# Editing a nanobody against a corn rootworm endo-polygalacturonase

The surface covered by the binder is a patch of loops and strands on endo-polygalacturonase, a pectin-degrading enzyme from Diabrotica virgifera virgifera. The binder is a 124-residue nanobody (VHH). All structures and binding effects here are computed estimates that only experiments could confirm.

Target sequence: MVFNGIKCTGSHGLSFSAGSNTNDHAKYATINNITFSNCELKDGAIGIHVKTKRGTGLITNVTYDHITMTGMQKDGIYINQDYGDVGNTTRDFQITNLKVSNVEGSIHGKGARAVHIVCNDKKCANWQWSNIDISGGAKDYCNFHPTGFDC

Starting nanobody: QVQLQESGGGLVQAGGSLKLSCTASGLTDDITAMGWFRQIARKKREFVASIGINSGRTNYLDSVKGRFIISRDDAKNTLYLQMNSLKPEDTAVYYCAALEDYGLSTNAELYDYWGQGTQVTVSS

The predicted pose of the binder on its target:
Amino acid sequence: MVFNGIKCTGSHGLSFSAGSNTNDHAKYATINNITFSNCELKDGAIGIHVKTKRGTGLITNVTYDHITMTGMQKDGIYINQDYGDVGNTTRDFQITNLKVSNVEGSIHGKGARAVHIVCNDKKCANWQWSNIDISGGAKDYCNFHPTGFDC
Amino acid sequence: QVQLQESGGGLVQAGGSLKLSCTASGLTDDITAMGWFRQIARKKREFVASIGINSGRTNYLDSVKGRFIISRDDAKNTLYLQMNSLKPEDTAVYYCAALEDYGLSTNAELYDYWGQGTQVTVSS
């Protein structure tokens, strides 16, 4: 699935989610082959947002390339296995082969972070990131470190 | 549309207690946390307490830790703040707030929805 040339103002950004707020939908979920390229975002909440809740599954082969984001009110890039504050025990989705390249822009929220990664290092692997230049906000946070990006 | 309404404020003597309530309507699956903030005069809103909608995990401002207890009643969509051992410096307008599409935060600037506030006055 390819999303090319998206332009948005005041949106929730380039996002997708997996899992549930409840424990009981134990179906294994797979998200594979998503590409966002040549996208421009202005004055939205979060630019790039990958979200997982409760459950298990695989998110793999996801690419963000040539993304411009300006005036973000919250984080620039937020990869969050604890979306909805479901707790550490729900960080069971595998997120592999996440490529993020040529991302530039700014965030305005002073308590927001340009890059914010909340990921179980036993479930996250092969993230190749390059040429990330997002200004503003507080210090980056990463509990898992992509290759090619100094957090 | 998310709407928040505080109640339970008032005048209380130092050492006394109050329980604030915040009724919520229109909460969506994207609301990740709720919290209490307070504002004295024209100063910035100060974080008081927060709670995660799904985990129940709480955070407190250091100066209220052990005196204030945040809680939620999911069935009534109501957020509470039990305030014990109140001090004159706790005098403020208290705001209920909700955080969308994020995680937990103590930063008021990230919260999306706000109530109109309720006055708490602690006399010495």

Numbering runs sequentially along each chain and follows no antibody scheme. Each step edits the current lead, the best design so far. Edited residues always belong to the binder, and the partners they contact belong to the target.

## 1. Position 102

This step puts arginine in place of Tyr102, a CDR3 residue that packs against target Lys74, Asp75, Tyr78 and His116 and hydrogen-bonds to Asp75. Against the target, arginine makes for a worse predicted binder and is dropped. The variant has no reliable docked position. A flexible cation probably cannot replace the ring's packing, and it may be repelled by Lys74.

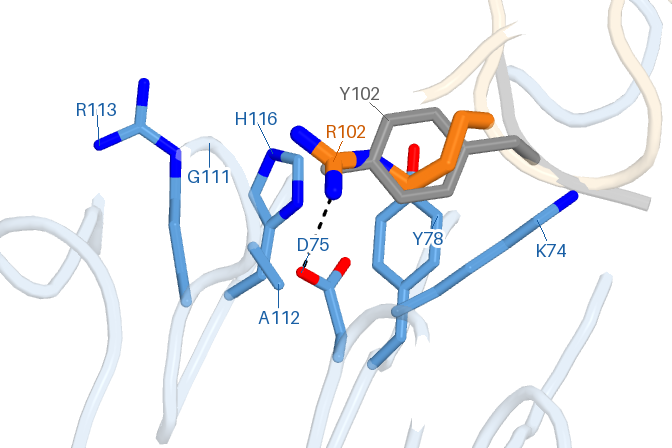
Arginine in place of Tyr102 near target Lys74, Asp75, Tyr78 and His116, with the old side chain gray, the new one orange and target residues blue. In every panel, a dashed line is a polar contact in that particular model; the text goes by what most predictions agree on, which may be fewer bonds.

## 2. Positions 99 and 109

In CDR3, tyrosine goes in place of Leu99, which grazes target Lys74, and proline in place of Glu109, which hydrogen-bonds to the Lys110 backbone. With both edits, the binder is expected to bind far less tightly, so neither is kept. Its placement becomes uncertain. Either the added bulk or proline's rigidity could distort the loop.

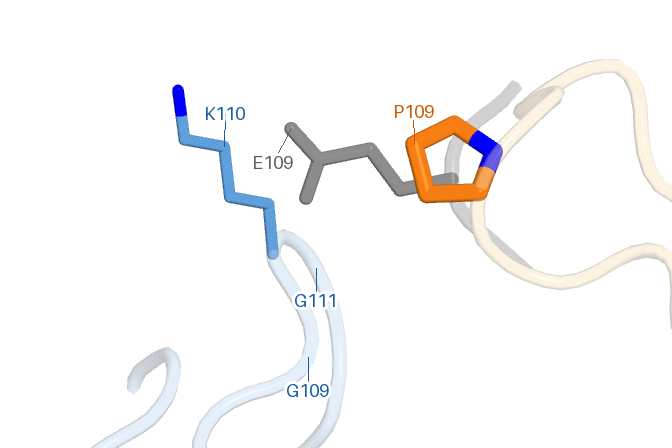
Proline in place of Glu109, beside target Gly109, Lys110 and Gly111.

## 3. Position 110

The edit is methionine in place of Leu110, which rests on target Lys74 and Ala112 from CDR3. For this binder, methionine is predicted to be roughly binding-neutral, and the lead stands. It covers the same partners, suggesting that these similarly sized hydrophobic chains are interchangeable here.

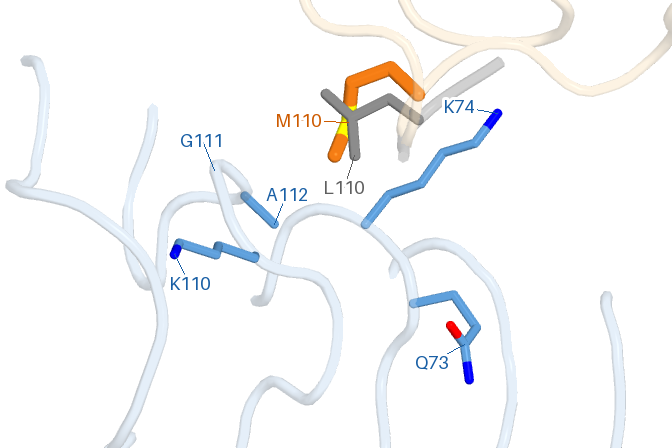
Methionine in place of Leu110, beside target Lys74 and Ala112.

## 4. Positions 101 and 102

Phenylalanine in place of Asp101 accompanies arginine in place of Tyr102, whose ring lies against target Asp75 and its neighbors. The aspartate forms a salt bridge with Lys51 and hydrogen bonds with His12 and Tyr83. Provided both edits are present, the modelled hold on the target loosens, and they are discarded. No dependable pose emerges. Arginine alone is already harmful, so phenylalanine's share is unknown.

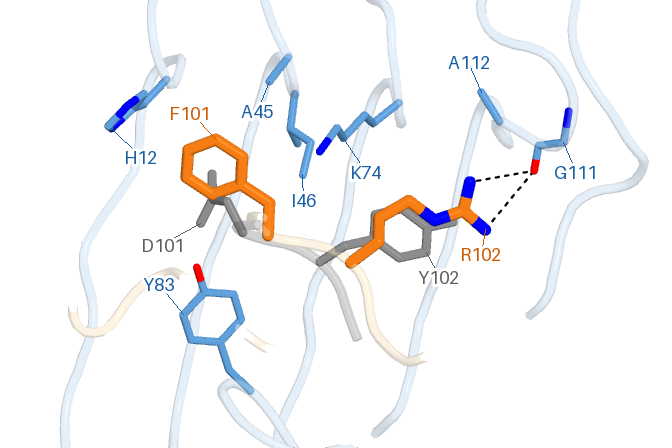
Phenylalanine in place of Asp101 and arginine in place of Tyr102, near target His12, Lys74 and Tyr83.

## 5. Positions 54 and 55

Arginines go in place of Asn54 and Ser55 in CDR2. The asparagine bonds to the backbone of target Gly84 and touches Val86, while the serine hydrogen-bonds to Asp85. All told, the variant is predicted to bind much as before and is not adopted. Binder Arg54 reaches Asn21 and Arg55 forms a salt bridge with Asp85, but the cost of ordering long side chains may offset these gains.

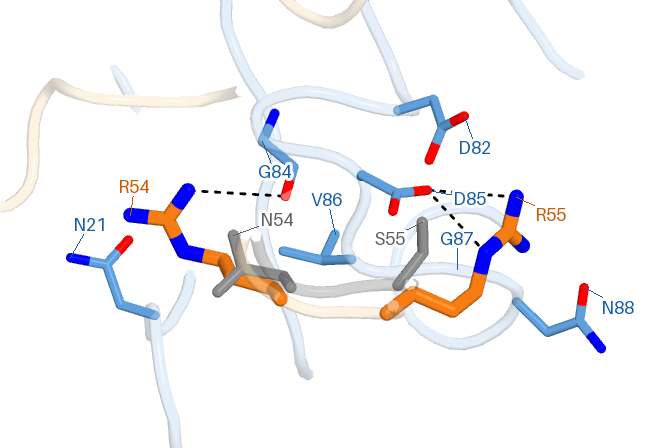
Arginines in place of Asn54 and Ser55, near target Asn21, Asp85 and Val86.

## 6. Positions 101 and 103

Serine goes in place of Asp101, the partner of target Lys51, and phenylalanine in place of Gly103, which has no steady contact. This variant is about equal to the current lead in computed binding and does not replace it. Serine keeps a bond to Tyr83, phenylalanine meets His116, and binder Glu100 picks up His12. These contacts may compensate for the lost salt bridge and reduced contact with Asp85.

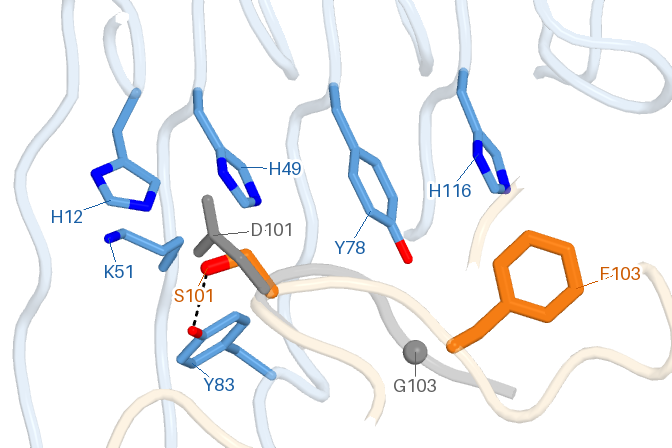
Serine in place of Asp101 and phenylalanine in place of Gly103, near target Lys51, Tyr83 and His116.

## 7. Positions 54 and 103

The edits are serine in place of Asn54, which contacts target Gly84 and Val86, and leucine in place of the unengaged Gly103. Against the target, they make for an essentially unchanged predicted binder and are set aside. Both new residues only skim the surface. Binder Asp30 gains a salt bridge with Lys51, perhaps balancing Ser55's lost bonds to Asp85.

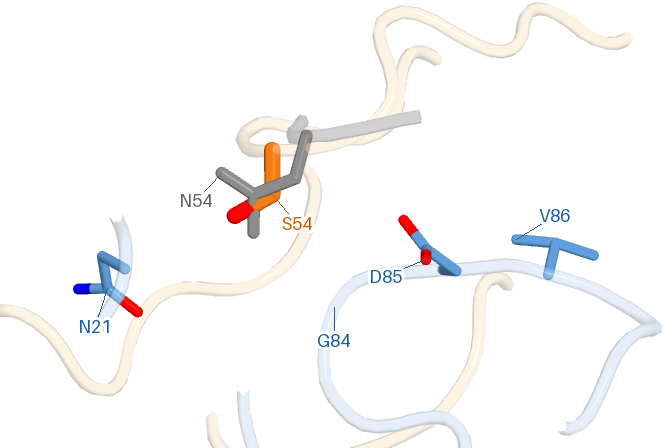
Serine in place of Asn54, near target Gly84, Asp85 and Val86.

## 8. Positions 30 and 110

Leucine goes in place of Asp30, a CDR1 residue that brushes target Tyr83, and phenylalanine in place of Leu110, which packs on Lys74 and Ala112. With these edits, the binder is expected to bind more tightly and becomes the current lead.

Phe110 extends the packing to Gly111 and bonds to Lys74 through its backbone, while binder Asn107 gains a bond to the Lys110 backbone. Leu30 remains peripheral. A broad ring plausibly suits this patch of small residues, although neither edit is tested alone.

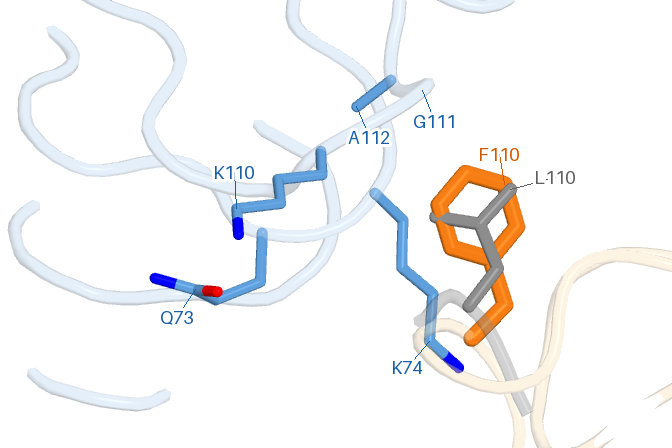
Phenylalanine in place of Leu110, beside target Lys74, Gly111 and Ala112.

## 9. Position 54

This step puts tyrosine in place of Asn54, which now rests against target Asn21. For this binder, tyrosine is predicted to help binding and is carried forward. It retains Asn21 and adds a bond from its backbone to the target's Arg54. Binder Tyr102 also reaches Ile46, though Ser55 loses some contact with Asp85. The larger ring may seat the loop better.

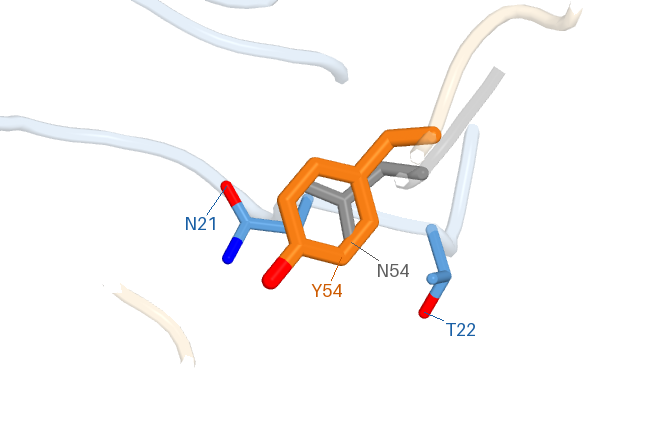
Tyrosine in place of Asn54, beside target Asn21 and Thr22.

## 10. Positions 100 and 101

Serine goes in place of Glu100, whose backbone bonds to target Lys74, and tyrosine in place of Asp101, which engages Lys51 and Tyr83. Provided both are present, the predicted hold loosens greatly, and the lead stays. The complex no longer has a well-defined arrangement. Removing two acids near target lysines is a plausible cause, as is crowding by the ring.

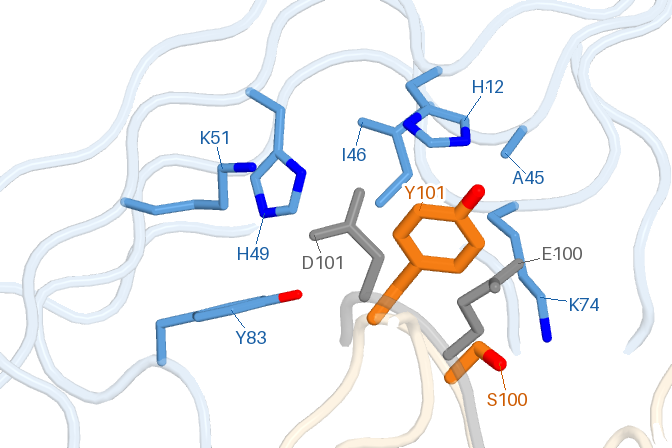
Serine in place of Glu100 and tyrosine in place of Asp101, near target Lys51, Lys74 and Tyr83.

## 11. Positions 55 and 57

Alanine goes in place of Ser55, which bonds to the backbone of target Asp85 and touches Val86, and serine in place of Arg57, which lies on Gly87. All told, this variant is predicted to bind more strongly and takes over as lead.

Ala55 packs on Asp85 and bonds to it through the main chain, while Ser57 bonds to that residue's backbone. Binder Tyr54 gains Gly84 and Asp101 regains His12, though Glu109 loses its bond to Lys110. The smaller pair probably lets CDR2 settle around Asp85.

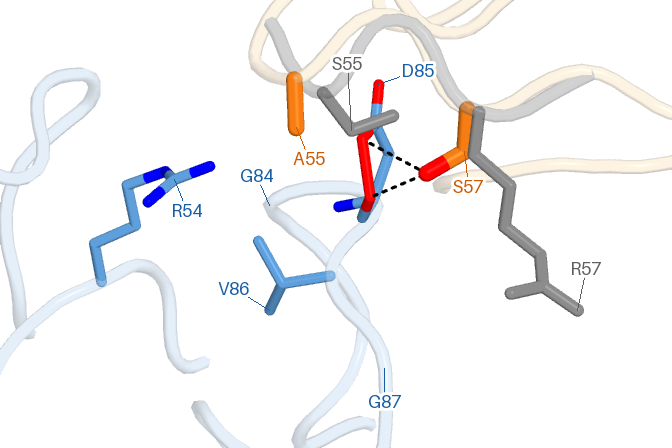
Alanine in place of Ser55 and serine in place of Arg57, near target Asp85, Val86 and Gly87.

## 12. Positions 55 and 101

Threonine goes in place of Ala55, which sits on target Asp85, and lysine in place of Asp101, which engages His12, Lys51 and Tyr83. The variant is a far weaker predicted binder than the current lead and is rejected. It cannot be placed with confidence. Charge reversal beside Lys51 is a likely cause, although branched threonine may also crowd Asp85.

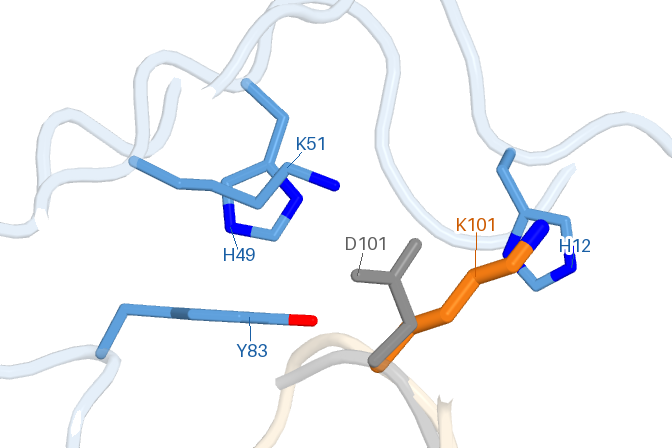
Lysine in place of Asp101 near target His12, Lys51 and Tyr83, with the variant laid onto the earlier design's pose.

## 13. Position 103

The edit is tyrosine in place of Gly103, which lightly touches target Asn80 and Tyr83. Against the target, it makes for a worse modelled binder, so glycine stays. The ring packs on His116, but binder Tyr102 loses its bond to that histidine and Asn107 its bond to Lys110. As in steps 6 and 7, added bulk seems to trade away contacts elsewhere, here at a net cost.

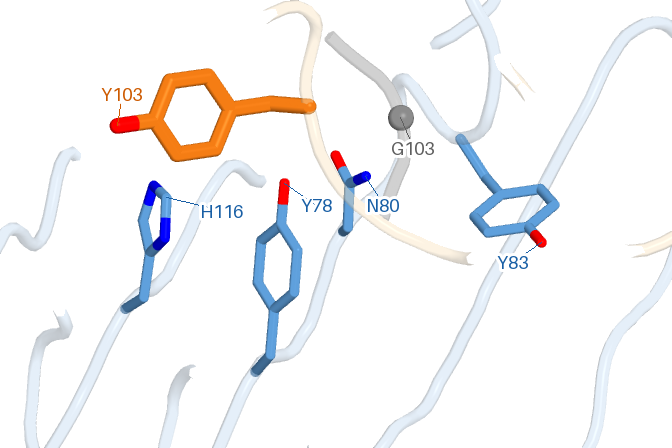
Tyrosine in place of Gly103, near target Asn80, Tyr83 and His116.

## 14. Positions 54 and 99

Phenylalanine goes in place of Tyr54, which packs on target Asn21 and Gly84 and bonds to Asp85 through its backbone. Glutamine goes in place of Leu99, at the fringe of Lys74. With both, the binder is expected to bind far less tightly, and neither is retained. Phe54 keeps the packing and adds Tyr83 but loses the Asp85 bond, while Gln99 stays marginal. These small shifts do not explain so large a drop.

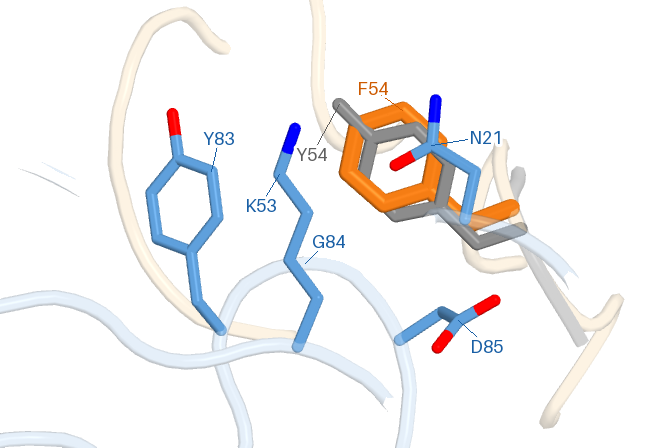
Phenylalanine in place of Tyr54, near target Asn21, Tyr83, Gly84 and Asp85.

## 15. Positions 54 and 101

Arginine goes in place of Tyr54, which covers target Asn21 and Gly84, and serine in place of Asp101, the partner of His12, Lys51 and Tyr83. For this binder, the pair is predicted to hinder binding severely and is dropped. Arginine loses Gly84, and serine keeps only a bond from its backbone to Tyr83. Both edits appear in earlier neutral pairs, so their effects probably depend on the surrounding residues.

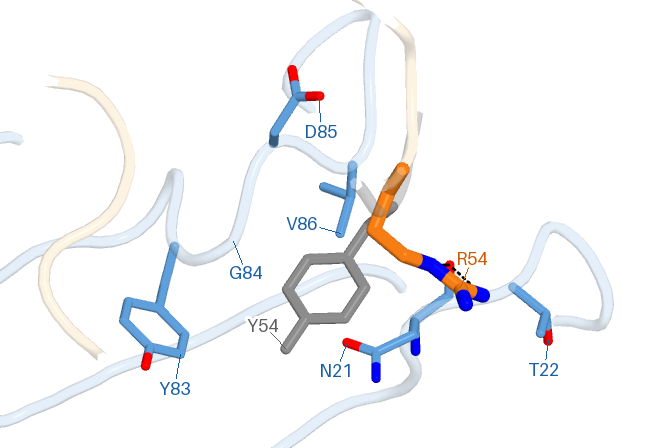
Arginine in place of Tyr54, near target Asn21, Gly84 and Asp85.

## 16. Positions 53 and 107

Histidine goes in place of Ile53, whose backbone bonds to target Asp85, and glutamine in place of Asn107, which bonds to the Lys110 backbone. Provided both are present, the computed hold loosens, and the lead is unchanged. His53 makes no lasting contact, Gln107 merely rests on Gly111, and binder Ser57 releases Asp85. Lost hydrogen bonds in both loops probably account for the decline.

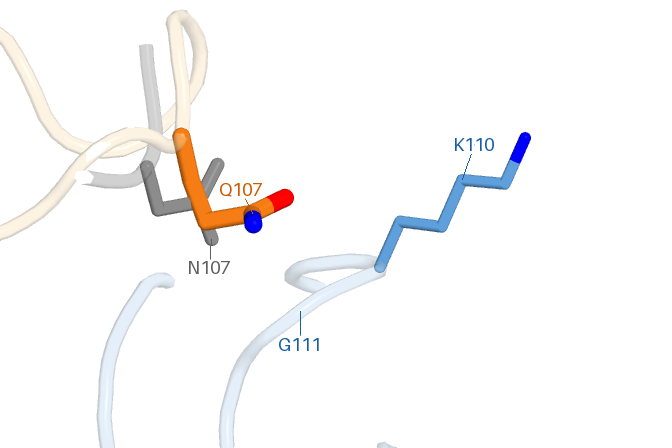
Glutamine in place of Asn107, beside target Lys110 and Gly111.

## 17. Positions 54 and 57

Histidine goes in place of Tyr54, which contacts target Asn21, Gly84 and Asp85, and isoleucine in place of Ser57, which bonds to the Asp85 backbone. All told, the variant is predicted to bind more weakly and is not kept. Histidine preserves the packing, but neither position still bonds to Asp85, and binder Tyr102 leaves Ile46. Isoleucine's lack of a hydroxyl may contribute.

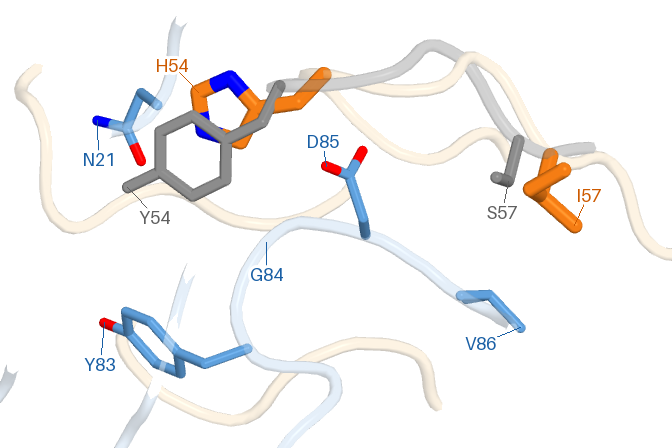
Histidine in place of Tyr54 and isoleucine in place of Ser57, near target Asn21, Gly84 and Asp85.

## 18. Positions 57 and 110

Aspartate goes in place of Ser57, next to target Asp85, and leucine in place of Phe110, which covers Lys74, Gly111 and Ala112. This variant is a far weaker predicted binder than the current lead and is discarded. Asp57 brings a like charge close to Asp85. Leu110 gives up Gly111 and the bond to Lys74, and binder Asn107 releases Lys110. Repulsion and reduced contact may both matter.

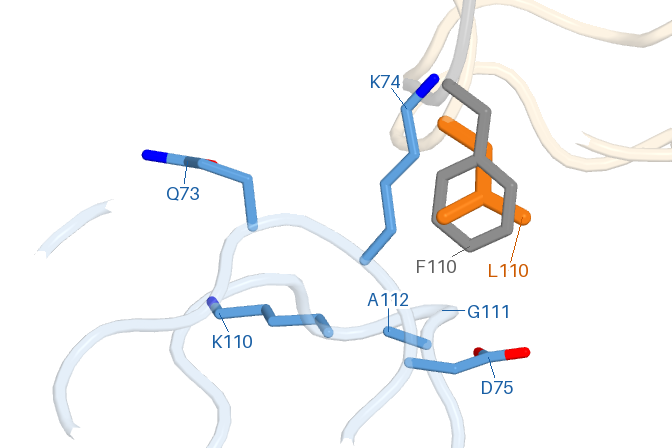
Leucine in place of Phe110, beside target Lys74, Gly111 and Ala112.

## The best design

The lead from step 11 is the best overall, carrying Leu30, Tyr54, Ala55, Ser57 and Phe110. It is predicted to bind far better than the starting nanobody, with moderate confidence in the modelled interface.

Final nanobody: QVQLQESGGGLVQAGGSLKLSCTASGLTDLITAMGWFRQIARKKREFVASIGIYAGSTNYLDSVKGRFIISRDDAKNTLYLQMNSLKPEDTAVYYCAALEDYGLSTNAEFYDYWGQGTQVTVSS

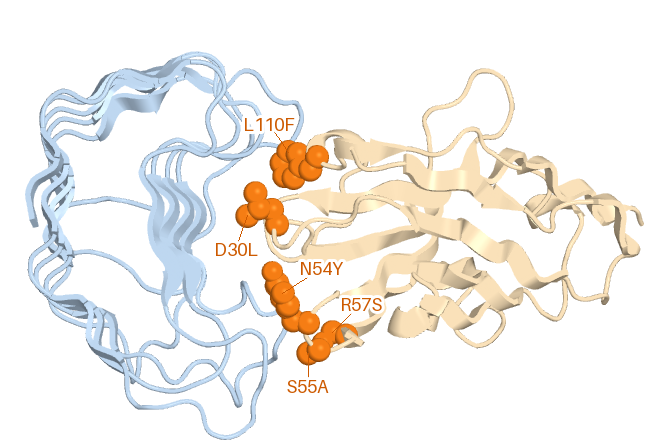
The whole final complex, with the target pale blue, the binder pale orange and side chains that differ from the start as orange spheres.

## What the target wants from a binder

In CDR2, the predictions favor a loop that wraps target Asp85 in hydrogen bonds, mostly from the backbone of binder positions 53 to 56. They favor tyrosine at 54 against Asn21 and Gly84, together with small alanine and serine at 55 and 57.

In CDR3, they favor Tyr102 against target Ile46, Lys74, Asp75, Tyr78 and His116, and phenylalanine at 110 over Lys74, Gly111 and Ala112. Binder Asp101 and Asp112 complement target Lys51 and Lys74, and Asn107 bonds to the Lys110 backbone. Asp101 is the safest choice at its position, although serine is tolerated in one pairing.

The predictions disfavor arginine at 102 and tyrosine at 103, each tested alone. Paired edits give less certain warnings against replacing Leu99, placing proline at 109, putting a ring or positive charge at 101, and setting an acid at 57 beside target Asp85.